# Tuning an antibody against NEDD8

NEDD8 is a small ubiquitin-like protein, best known for activating cullin-RING ligases. The site considered here spans a face of its beta sheet, a neighbouring hairpin loop and its C-terminal tail.

Target sequence: ILVYLKTTLTGKEIEIDIEPTDKVERIKERVEEKEGIPPQQQRLIYSGKQMNDEKTAADYKILGGSVLHLVLALRGGDGLRQ

Starting antibody Fv: VH: QVQLQESGPGLVKPSETLSLTCTVSGGSISSDIYSWGWIRQPPGKGLEWIGSIYYFGYAYYNPSLKSRVTISVDTSKNQFSLKMNSMTAADTAVYYCARLRIYLDPRTGRNKGYYFDYWGQGTLVTVSS VL: QSALTQPPSVSGAPGQRVAISCTGSSANLGRGNAVHWYQQLPRTAPKLLIYGNSNRPSGVPDRFSGSQSGTSASLVITGLQPEDEADYFCQSADNITDALVFGTGTKVTVL

Here is the predicted structure of the unmutated complex.
């Protein structure tokens, strides 16, 4: 299914193809492939709530056409640690 | 040009809840790249970040205040708000709202933290019986 | 106490150079978090002066400059003017407490 990710870095919107059974950590890996942002820096937001890496897209009731927001960790640095 | 203006009561009784609103003009609060925050400054003292929020409802909070602070956004009014419970004399301060932007290293694209690019003029909140 | 530390005050005559240090730790500046600086004129709100260690927003004179190395940062004012008399705060992020943190503040006095 296609979902849309809005980033808070540039305001860019990107399409991500996911399966309902995909864990959030897998979705973060696809974001890394497209945008180069390490998963440890990513916070994925749906319906105002931060998504847990161990849950699936289906657990959050994400459907085709859903919009996710990407925010970065409040802390910066080299992007390798949380 | 974006402008921010705090509004709310200047006097709060001990143990009661502070409610402040920041009105954004000259731009939309519904921005993907900016977030909106609250900072306070006790008289004659330094600055303390309280928290910040994105228009889609995700908020960061200072862990030292998180148990008694709620920040919310009303996009239809182009406003965001602060509630702080259980006010004491130690909470007497000037309260500022501000706009935040993430700084990305222009060479590497790495996240290097947030800064406050526009500030409201501030509103004094006194906690007294 | 895990705030960024600044000298309480510095002073200089008009035309002179003053420097304001901002001393952090491995939890903040030592993790490569940038430092930002704010000027607060008497009885006014803070104003962004320097962001991303060394960048000046539009309207900030080039006599203000910033730098960062290791766990420390510095704001330098050259050609000190009477209107530069203000409080100056550094700010960064702290990776241990997961918070935005301000320095203790420095009052610049123009003699």
């Amino acid at each position: 299914i296609l979902v849309y990710l809005k980033t808070t870095l540039t305001g860019k919107e990107i399409e991500i193809d996911i399966e309902p059974t995909d864990k959030v950590e897998r979705i973060k890996e696809r974001v890394e492939e497209k945008e180069g942002i390490p998963p440890q820096q990513q916070r994925l937001i749906y319906s105002g709530k931060q998504m847990n890496d161990e849950k699936t897209a289906a657990d959050y009731k994400i459907l085709g056409g859903s919009v996710l927001h990407l925010v970065l960790a409040l802390r910066g640095g080299d992007g390798l640690r949380q | 040009q974006v402008q921010l203006q705090e509004s709310g009561p200047g006097l709060v009784k001990p143990s009661e809840t502070l409610s402040l609103t920041c009105t954004v003009s000259g731009g939309s609060i519904s921005s993907d790249i900016y977030s909106w925050g609250w900072i306070r400054q006790p008289p004659g003292k330094g600055l303390e970040w309280i928290g910040s929020i994105y228009y889609f409802g995700y908020a960061y909070y200072n862990p030292s205040l998180k148990s008694r602070v709620t920040i919310s956004v009303d996009t239809s009014k182009n406003q965001f708000s602060l509630k702080m419970n259980s006010m004491t004399a130690a909470d007497t301060a000037v309260y500022y709202c501000a706009r935040l932007r993430i700084y990305l290293d222009p060479r590497t694209g790495r996240n290097k933290g947030y800064y406050f690019d526009y500030w409201g003029q501030g509103t004094l909140v006194t906690v007294s019986s | 106490q895990s705030a960024l530390t600044q000298p309480p005050s510095v002073s200089g005559a008009p035309g002179q150079r003053v420097a304001i240090s901002c001393t952090g730790s491995s939890a903040n500046l030592g993790r490569g978090n940038a430092v930002h600086w704010y000027q607060q004129l008497p009885r006014t709100a803070p104003k962004l002066l320097i962001y991303g260690n060394s960048n000046r927003p539009s309207g900030v004179p080039d006599r203000f400059s910033g730098s960062q190395s290791g766990t420390s940062a510095s704001l330098v004012i050259t050609g000190l003017q009477p209107e530069d008399e203000a409080d100056y705060f550094c700010q960064s992020a702290d990776n241990i407490t997961d918070a935005l943190v301000f320095g203790t503040g420095t009052k610049v006095t123009v003699l």

HC and LC mark the antibody's heavy and light chains, and residues without a chain label belong to NEDD8. Numbering is sequential along each chain. All structures and outcomes were computed, so they describe predicted binding and not measurements.

In the starting model, CDR-H2 covered the sheet around I45, H69 and V71, while CDR-H1 and CDR-H3 met the hairpin at L9 and T10. CDR-H3 and the light chain flanked the tail. Each variant was built from and compared with the best design so far, called the parent.

## Variant 1

With HC F56->Y / HC G57->L / HC Y60->L / LC L100->T, predicted affinity decreased sharply. In the parent, HC F56 nestled among T8, I45, H69 and V71, while HC Y60 and LC L100 lay against L74. Adding a hydroxyl and neighbouring bulk may have crowded the sheet, but the variant could not be placed reliably, so its contacts are unknown.

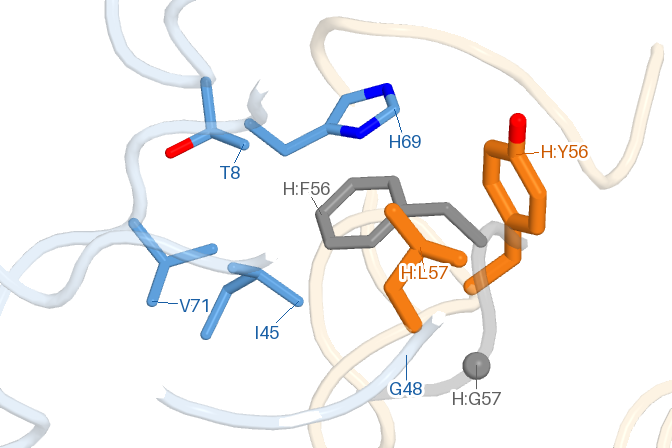
HC F56->Y / HC G57->L overlaid on the parent's pose near I45, G48 and H69, with old side chains gray, new ones orange and target residues blue. These views use one predicted model apiece and draw its polar contacts as dashes; only those that persist from model to model count as bonds in the text.

## Variant 2

HC Y54->R / HC F56->M / HC Y58->W / LC D98->V underperformed badly in silico. All three CDR-H2 rings had touched V71, whereas LC D98 only grazed the tail. No dependable binding mode emerged, perhaps because a charge, a flexible chain and a larger ring fitted this hydrophobic patch poorly.

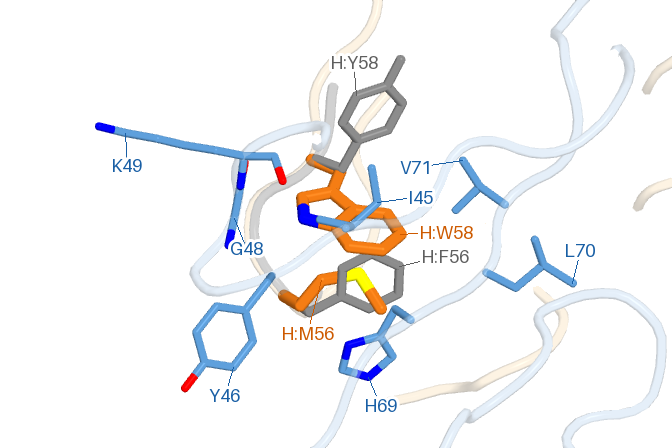
HC Y58->W / HC F56->M laid onto the parent's pose beside I45, H69 and V71.

## Variant 3

HC N111->I left computed binding about the same, and the parent stayed. This CDR-H3 asparagine had hydrogen-bonded to Q41 and the tail backbone. Isoleucine instead leaned on L9 and L72, and HC I102 gained contact with the hairpin, while HC Y58 and HC Y60 lost hydrogen bonds. New nonpolar packing seems to have offset the lost polar contacts.

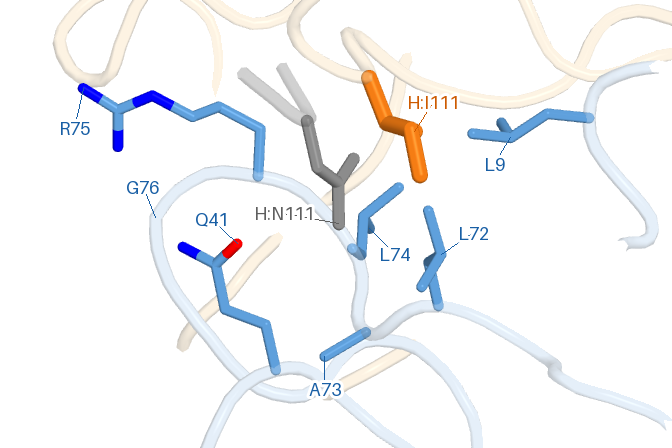
HC N111->I with L9, Q41 and the tail from L72 to G76.

## Variant 4

The predicted effect of HC I33->Y / HC F56->L / HC Y60->L / LC L100->R was strongly negative. The substitutions enlarged the CDR-H1 residue resting on T10, removed rings from CDR-H2 and put a charge where leucine had met L74. Any of these could have hurt, and the modelled complex was too uncertain to show how.

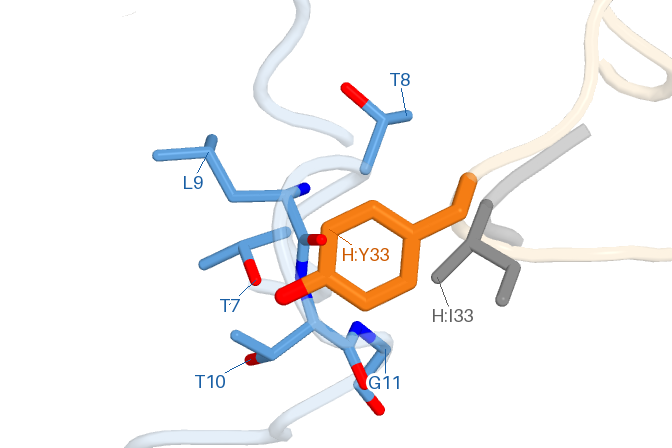
HC I33->Y superimposed on the parent's pose next to T7 through G11.

## Variant 5

Computed binding went down steeply for HC Y58->R / LC G32->S / LC L100->A. HC Y58 had covered I45 and V71 while hydrogen-bonding to R43 and Q50. An arginine there might repel R43, and alanine offers L74 less surface than LC L100 did. With no trustworthy structure for the variant, both ideas remain conjecture.

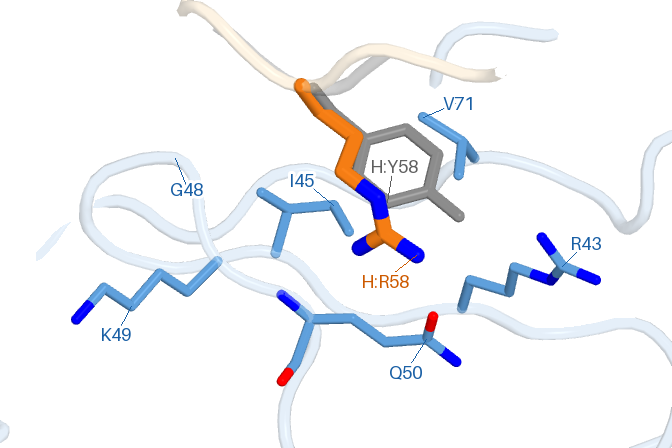
HC Y58->R overlaid on the parent's pose among R43, I45, Q50 and V71.

## Variant 6

HC Y58->N / LC N33->K / LC L100->E brought a large decrease in predicted affinity. The variant gave up a ring on the sheet, a CDR-L1 amide bonded to the G76 and G77 backbone, and a nonpolar neighbour of L74. It found no clear placement, possibly because polar replacements suit those hydrophobic surfaces poorly.

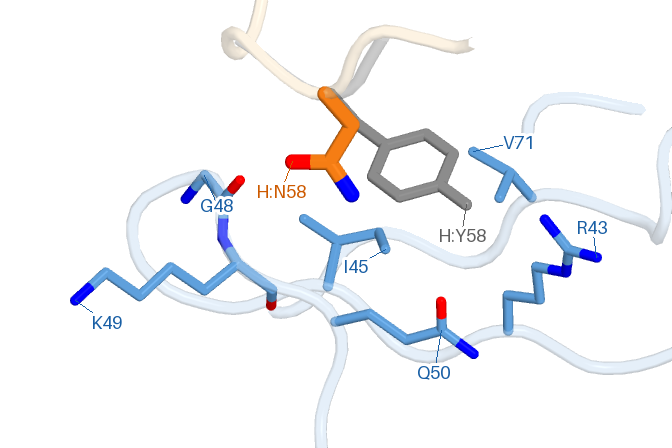
HC Y58->N laid onto the parent's pose near R43, I45, Q50 and V71.

## Variant 7

LC N95->S outperformed the starting design in silico and became the parent. This CDR-L3 residue had hydrogen-bonded to R75 through its own backbone. Serine still lay against R75 but bonded to the backbone of L74, suggesting that a smaller polar group fitted the tail better. LC R31 also gained a salt bridge with D78, although the bonds from HC N111 to Q41 and LC N33 to G76 disappeared.

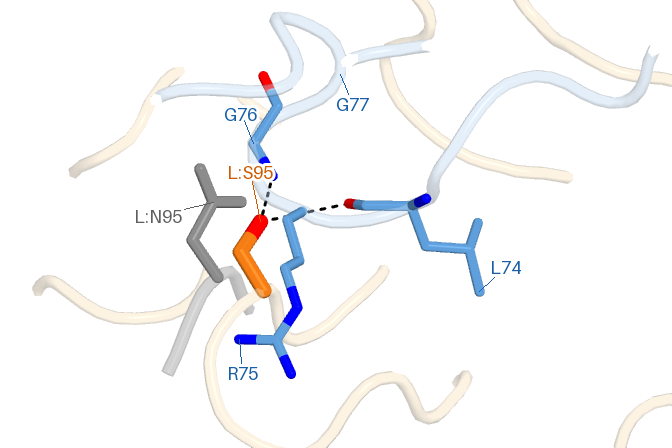
LC N95->S alongside L74, R75, G76 and G77.

## Variant 8

Predicted affinity increased greatly with HC D32->S / HC Y60->T / HC K112->V, and all three were carried forward. HC K112 had made no lasting contact, but valine settled against R75, as did HC R110. Removing a positive charge near that arginine may have let CDR-H3 approach the tail, though no variant isolated this substitution.

HC S32 only skimmed the hairpin, like the aspartate before it. HC Y60 had no stable contact in this parent, and threonine made none either. The salt bridge from LC R31 to D78 was lost.

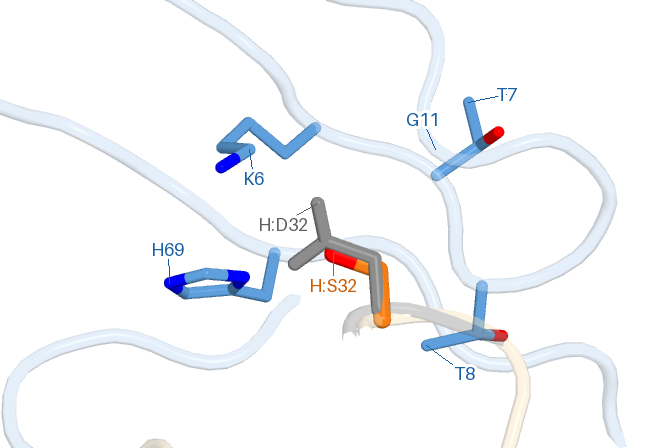
HC D32->S near K6, T7, T8, G11 and H69.

## Variant 9

HC Y55->W / HC F56->H / HC I102->K / LC R31->D had a strongly negative predicted effect. HC F56 on the sheet and HC I102 against L72 both became more polar, and LC R31, which had bonded to R75 and G76, reversed its charge. Poorer hydrophobic packing is a plausible cause, but no reliable complex was available to check.

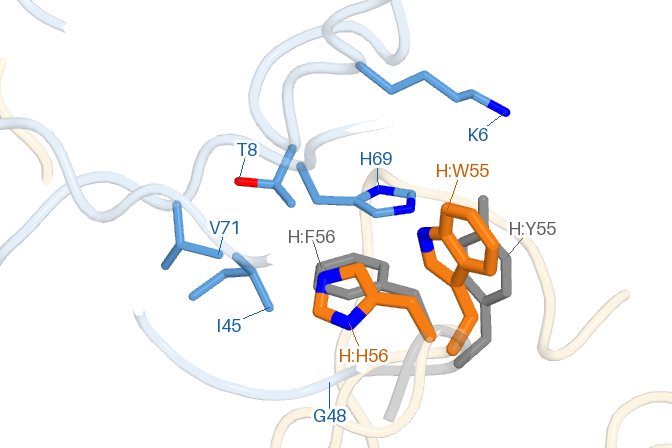
HC F56->H / HC Y55->W superimposed on the parent's pose by K6, I45, H69 and V71.

## Variant 10

Computed binding went up with HC I33->S / HC L100->V / HC N111->V / LC L29->I, making this the new parent. Where HC I33 had rested on T10, serine hydrogen-bonded to the L9 backbone, and HC S32 added a backbone-to-backbone bond to the same residue.

HC V111 lost the asparagine's bond to L72 but kept its packing against L72 and L74 and its backbone pairing with R75. The other two positions had no persistent target contact before or after. The new hairpin bonds may explain the gain, although the four substitutions were only tested together.

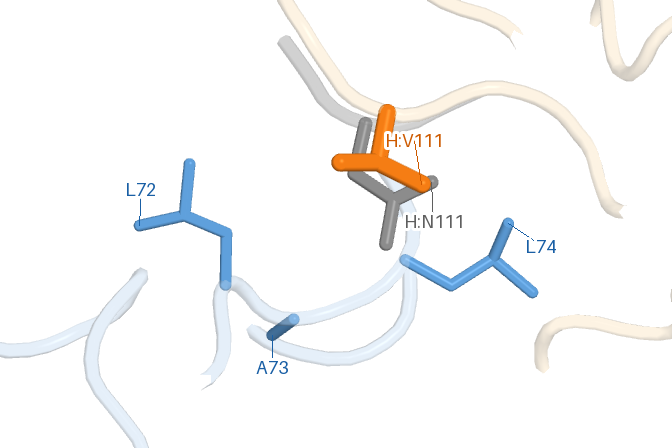
HC N111->V beside L72, A73 and L74.

## Variant 11

HC S33->V / HC G57->D / HC Y114->D underperformed in silico. Valine, lacking a hydroxyl, traded the L9 hydrogen bond for packing on T8 and T10. The antibody shifted, separating HC S32 from the L9 backbone and HC F56 from T8. Neither aspartate made a substantial contact. The result fits a useful role for the hairpin bonds, though the added charges may also have mattered.

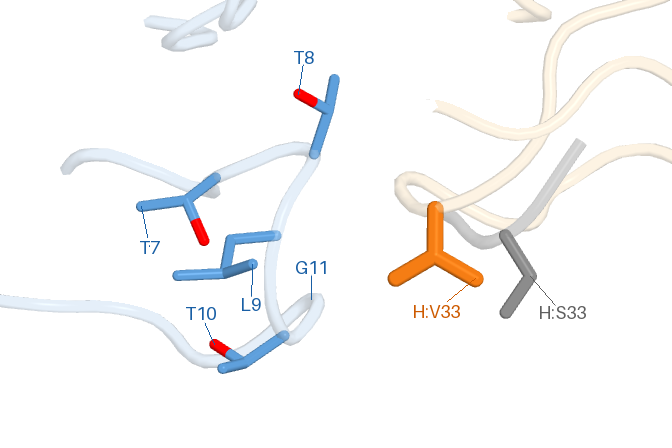
HC S33->V with the hairpin from T7 to G11.

## Variant 12

For HC Y54->L / HC R107->S / HC Y114->A / LC S95->D, predicted affinity decreased markedly. HC Y54 had spanned T8 and V71, and LC S95 had hydrogen-bonded to the R75 backbone, while the two CDR-H3 residues made little or no contact. The variant's placement was uncertain, leaving the lost ring and the new charge beside the tail as suspects only.

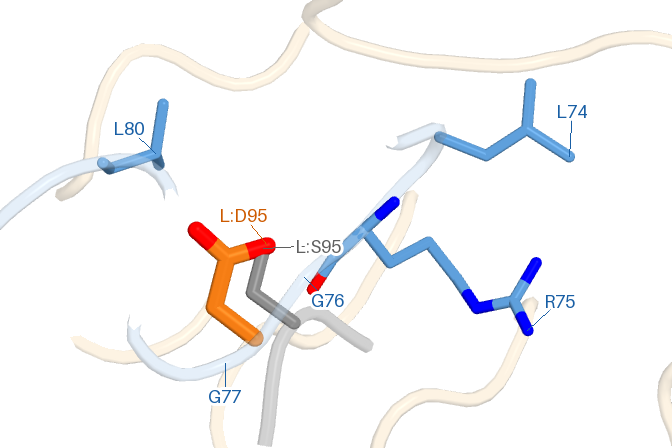
LC S95->D near L74 through G77 and L80.

## Variant 13

HC Y58->L alone sent computed binding far down. Leucine still reached I45, but it lost the contact with V71 and the hydrogen bonds to R43 and Q50. Hydrophobicity alone was apparently not enough. Tyrosine seems to suit this spot because its ring covers the nonpolar patch while its hydroxyl reaches the polar rim.

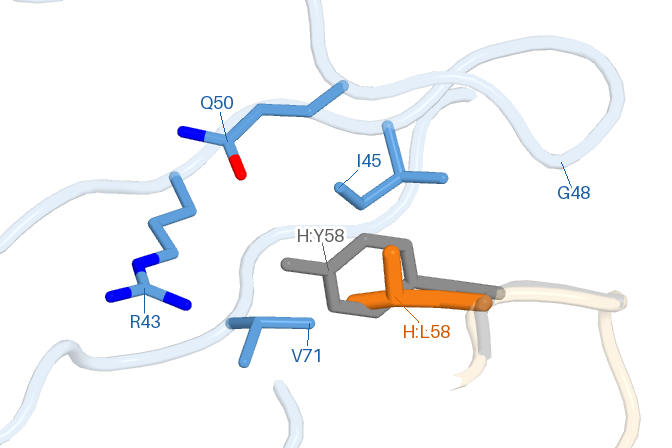
HC Y58->L among R43, I45, G48, Q50 and V71.

## Variant 14

The predicted effect of HC Y55->L / HC Y58->D / HC I102->V / LC R31->H was heavily negative. HC Y55 and HC I102 had only brushed the target, while LC R31 had met R75 and G76. No convincing complex formed. Aspartate might attract R43 but cannot cover I45 and V71 as HC Y58 did, so that substitution probably contributed.

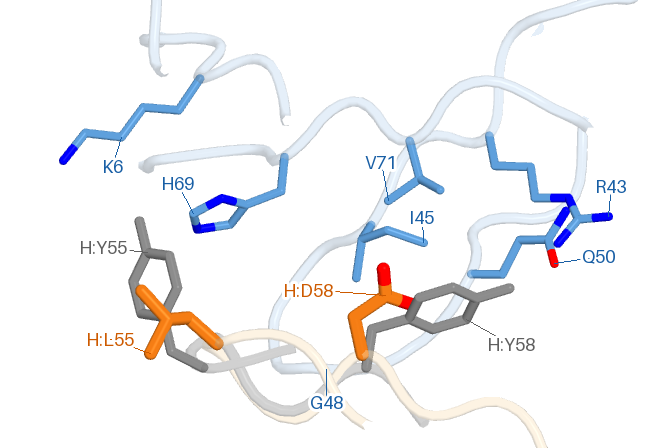
HC Y58->D / HC Y55->L overlaid on the parent's pose near K6, R43, I45 and H69.

## Variant 15

HC Y55->T / HC F56->Y / HC G57->Y underperformed by a wide margin in silico. The antibody shifted, and HC Y56 kept none of the phenylalanine's contacts. HC T55 took over H69 and HC Y57 met I45 and G48, but HC S33 and HC L104 lost their interactions with L9. The remodelled loop appears to have covered the sheet at the hairpin's expense.

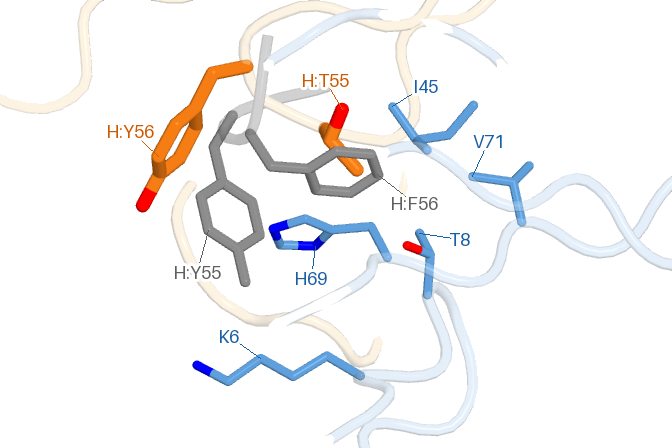
HC F56->Y / HC Y55->T with K6, T8, I45, H69 and V71.

## Variant 16

LC A93->L caused a steep decrease in predicted affinity. Both side chains touched L74 from CDR-L3, but with leucine, R75 lost its hydrogen bonds to the backbones of HC V111 and LC R31 and its packing with HC V112. A regained salt bridge from LC R31 to D78 did not compensate. The extra bulk probably nudged the tail out of position.

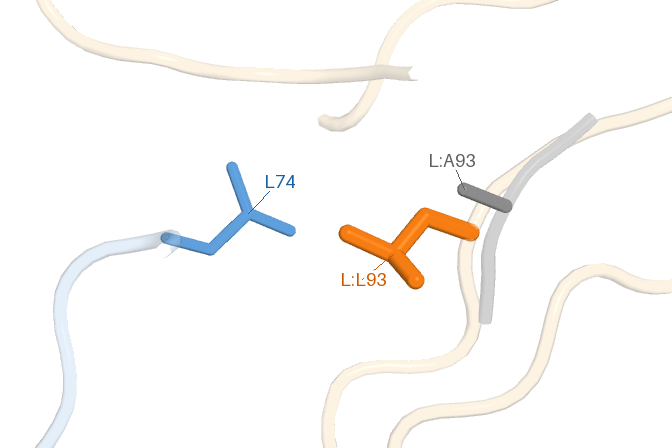
LC A93->L next to L74.

## Variant 17

Computed binding was essentially unchanged by HC Y114->A, so the parent was retained. The CDR-H3 tyrosine had only glanced off L72 and L74, and alanine made no lasting contact. LC R31 also stopped packing against G76. By this stage the ring appeared dispensable, making its removal an unlikely sole cause of the drop in variant 12.

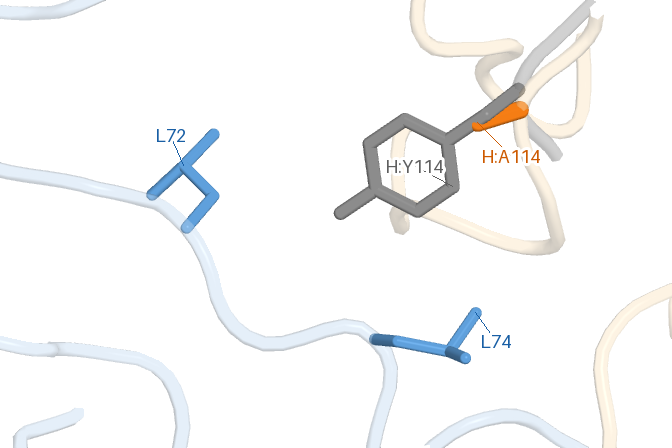
HC Y114->A near L72 and L74.

## The final design

Variant 10 was the best overall, with predicted affinity far above that of the start and a confidently modelled interface. It combined HC D32->S / HC I33->S / HC Y60->T / HC L100->V / HC N111->V / HC K112->V / LC L29->I / LC N95->S.

Final sequence: VH: QVQLQESGPGLVKPSETLSLTCTVSGGSISSSSYSWGWIRQPPGKGLEWIGSIYYFGYATYNPSLKSRVTISVDTSKNQFSLKMNSMTAADTAVYYCARVRIYLDPRTGRVVGYYFDYWGQGTLVTVSS VL: QSALTQPPSVSGAPGQRVAISCTGSSANIGRGNAVHWYQQLPRTAPKLLIYGNSNRPSGVPDRFSGSQSGTSASLVITGLQPEDEADYFCQSADSITDALVFGTGTKVTVL

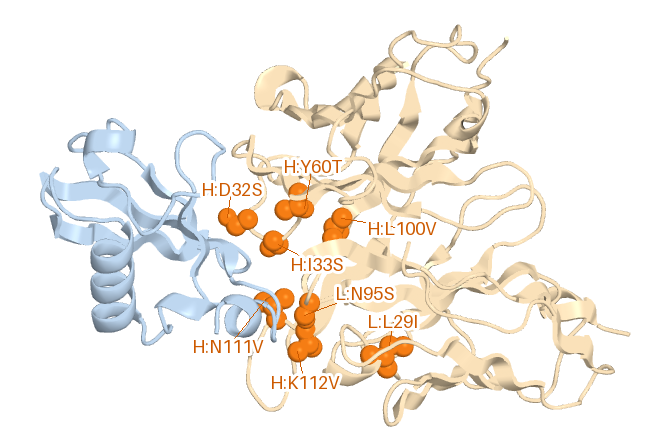
The whole final complex, with NEDD8 pale blue, the antibody pale orange and the side chains that differ from the start as orange spheres.

## What NEDD8 wants from a binder

On the sheet, the predictions favor aromatic residues: HC Y54, HC F56 and HC Y58 together covered T8, I45, H69 and V71. The evidence is firmest for HC Y58, which was tested alone and also bonded to R43 and Q50. At the hairpin, they favor small polar residues, with HC S32 and HC S33 bonding to the L9 backbone while HC L104 packed against that leucine.

Along the tail, they favor compact side chains and backbone hydrogen bonds. HC V111 and HC V112 supplied nonpolar packing, LC A93 left room for L74, and LC S95 and LC R31 bonded to R75. Salt bridges from HC R110 to D78 and LC D98 to R43 completed the modelled interface, though neither was tested alone.

The predictions argue against replacing those three CDR-H2 rings or enlarging LC A93. More tentatively, since these changes only came in groups, they also discourage bulk at HC G57 and a negative charge at LC S95.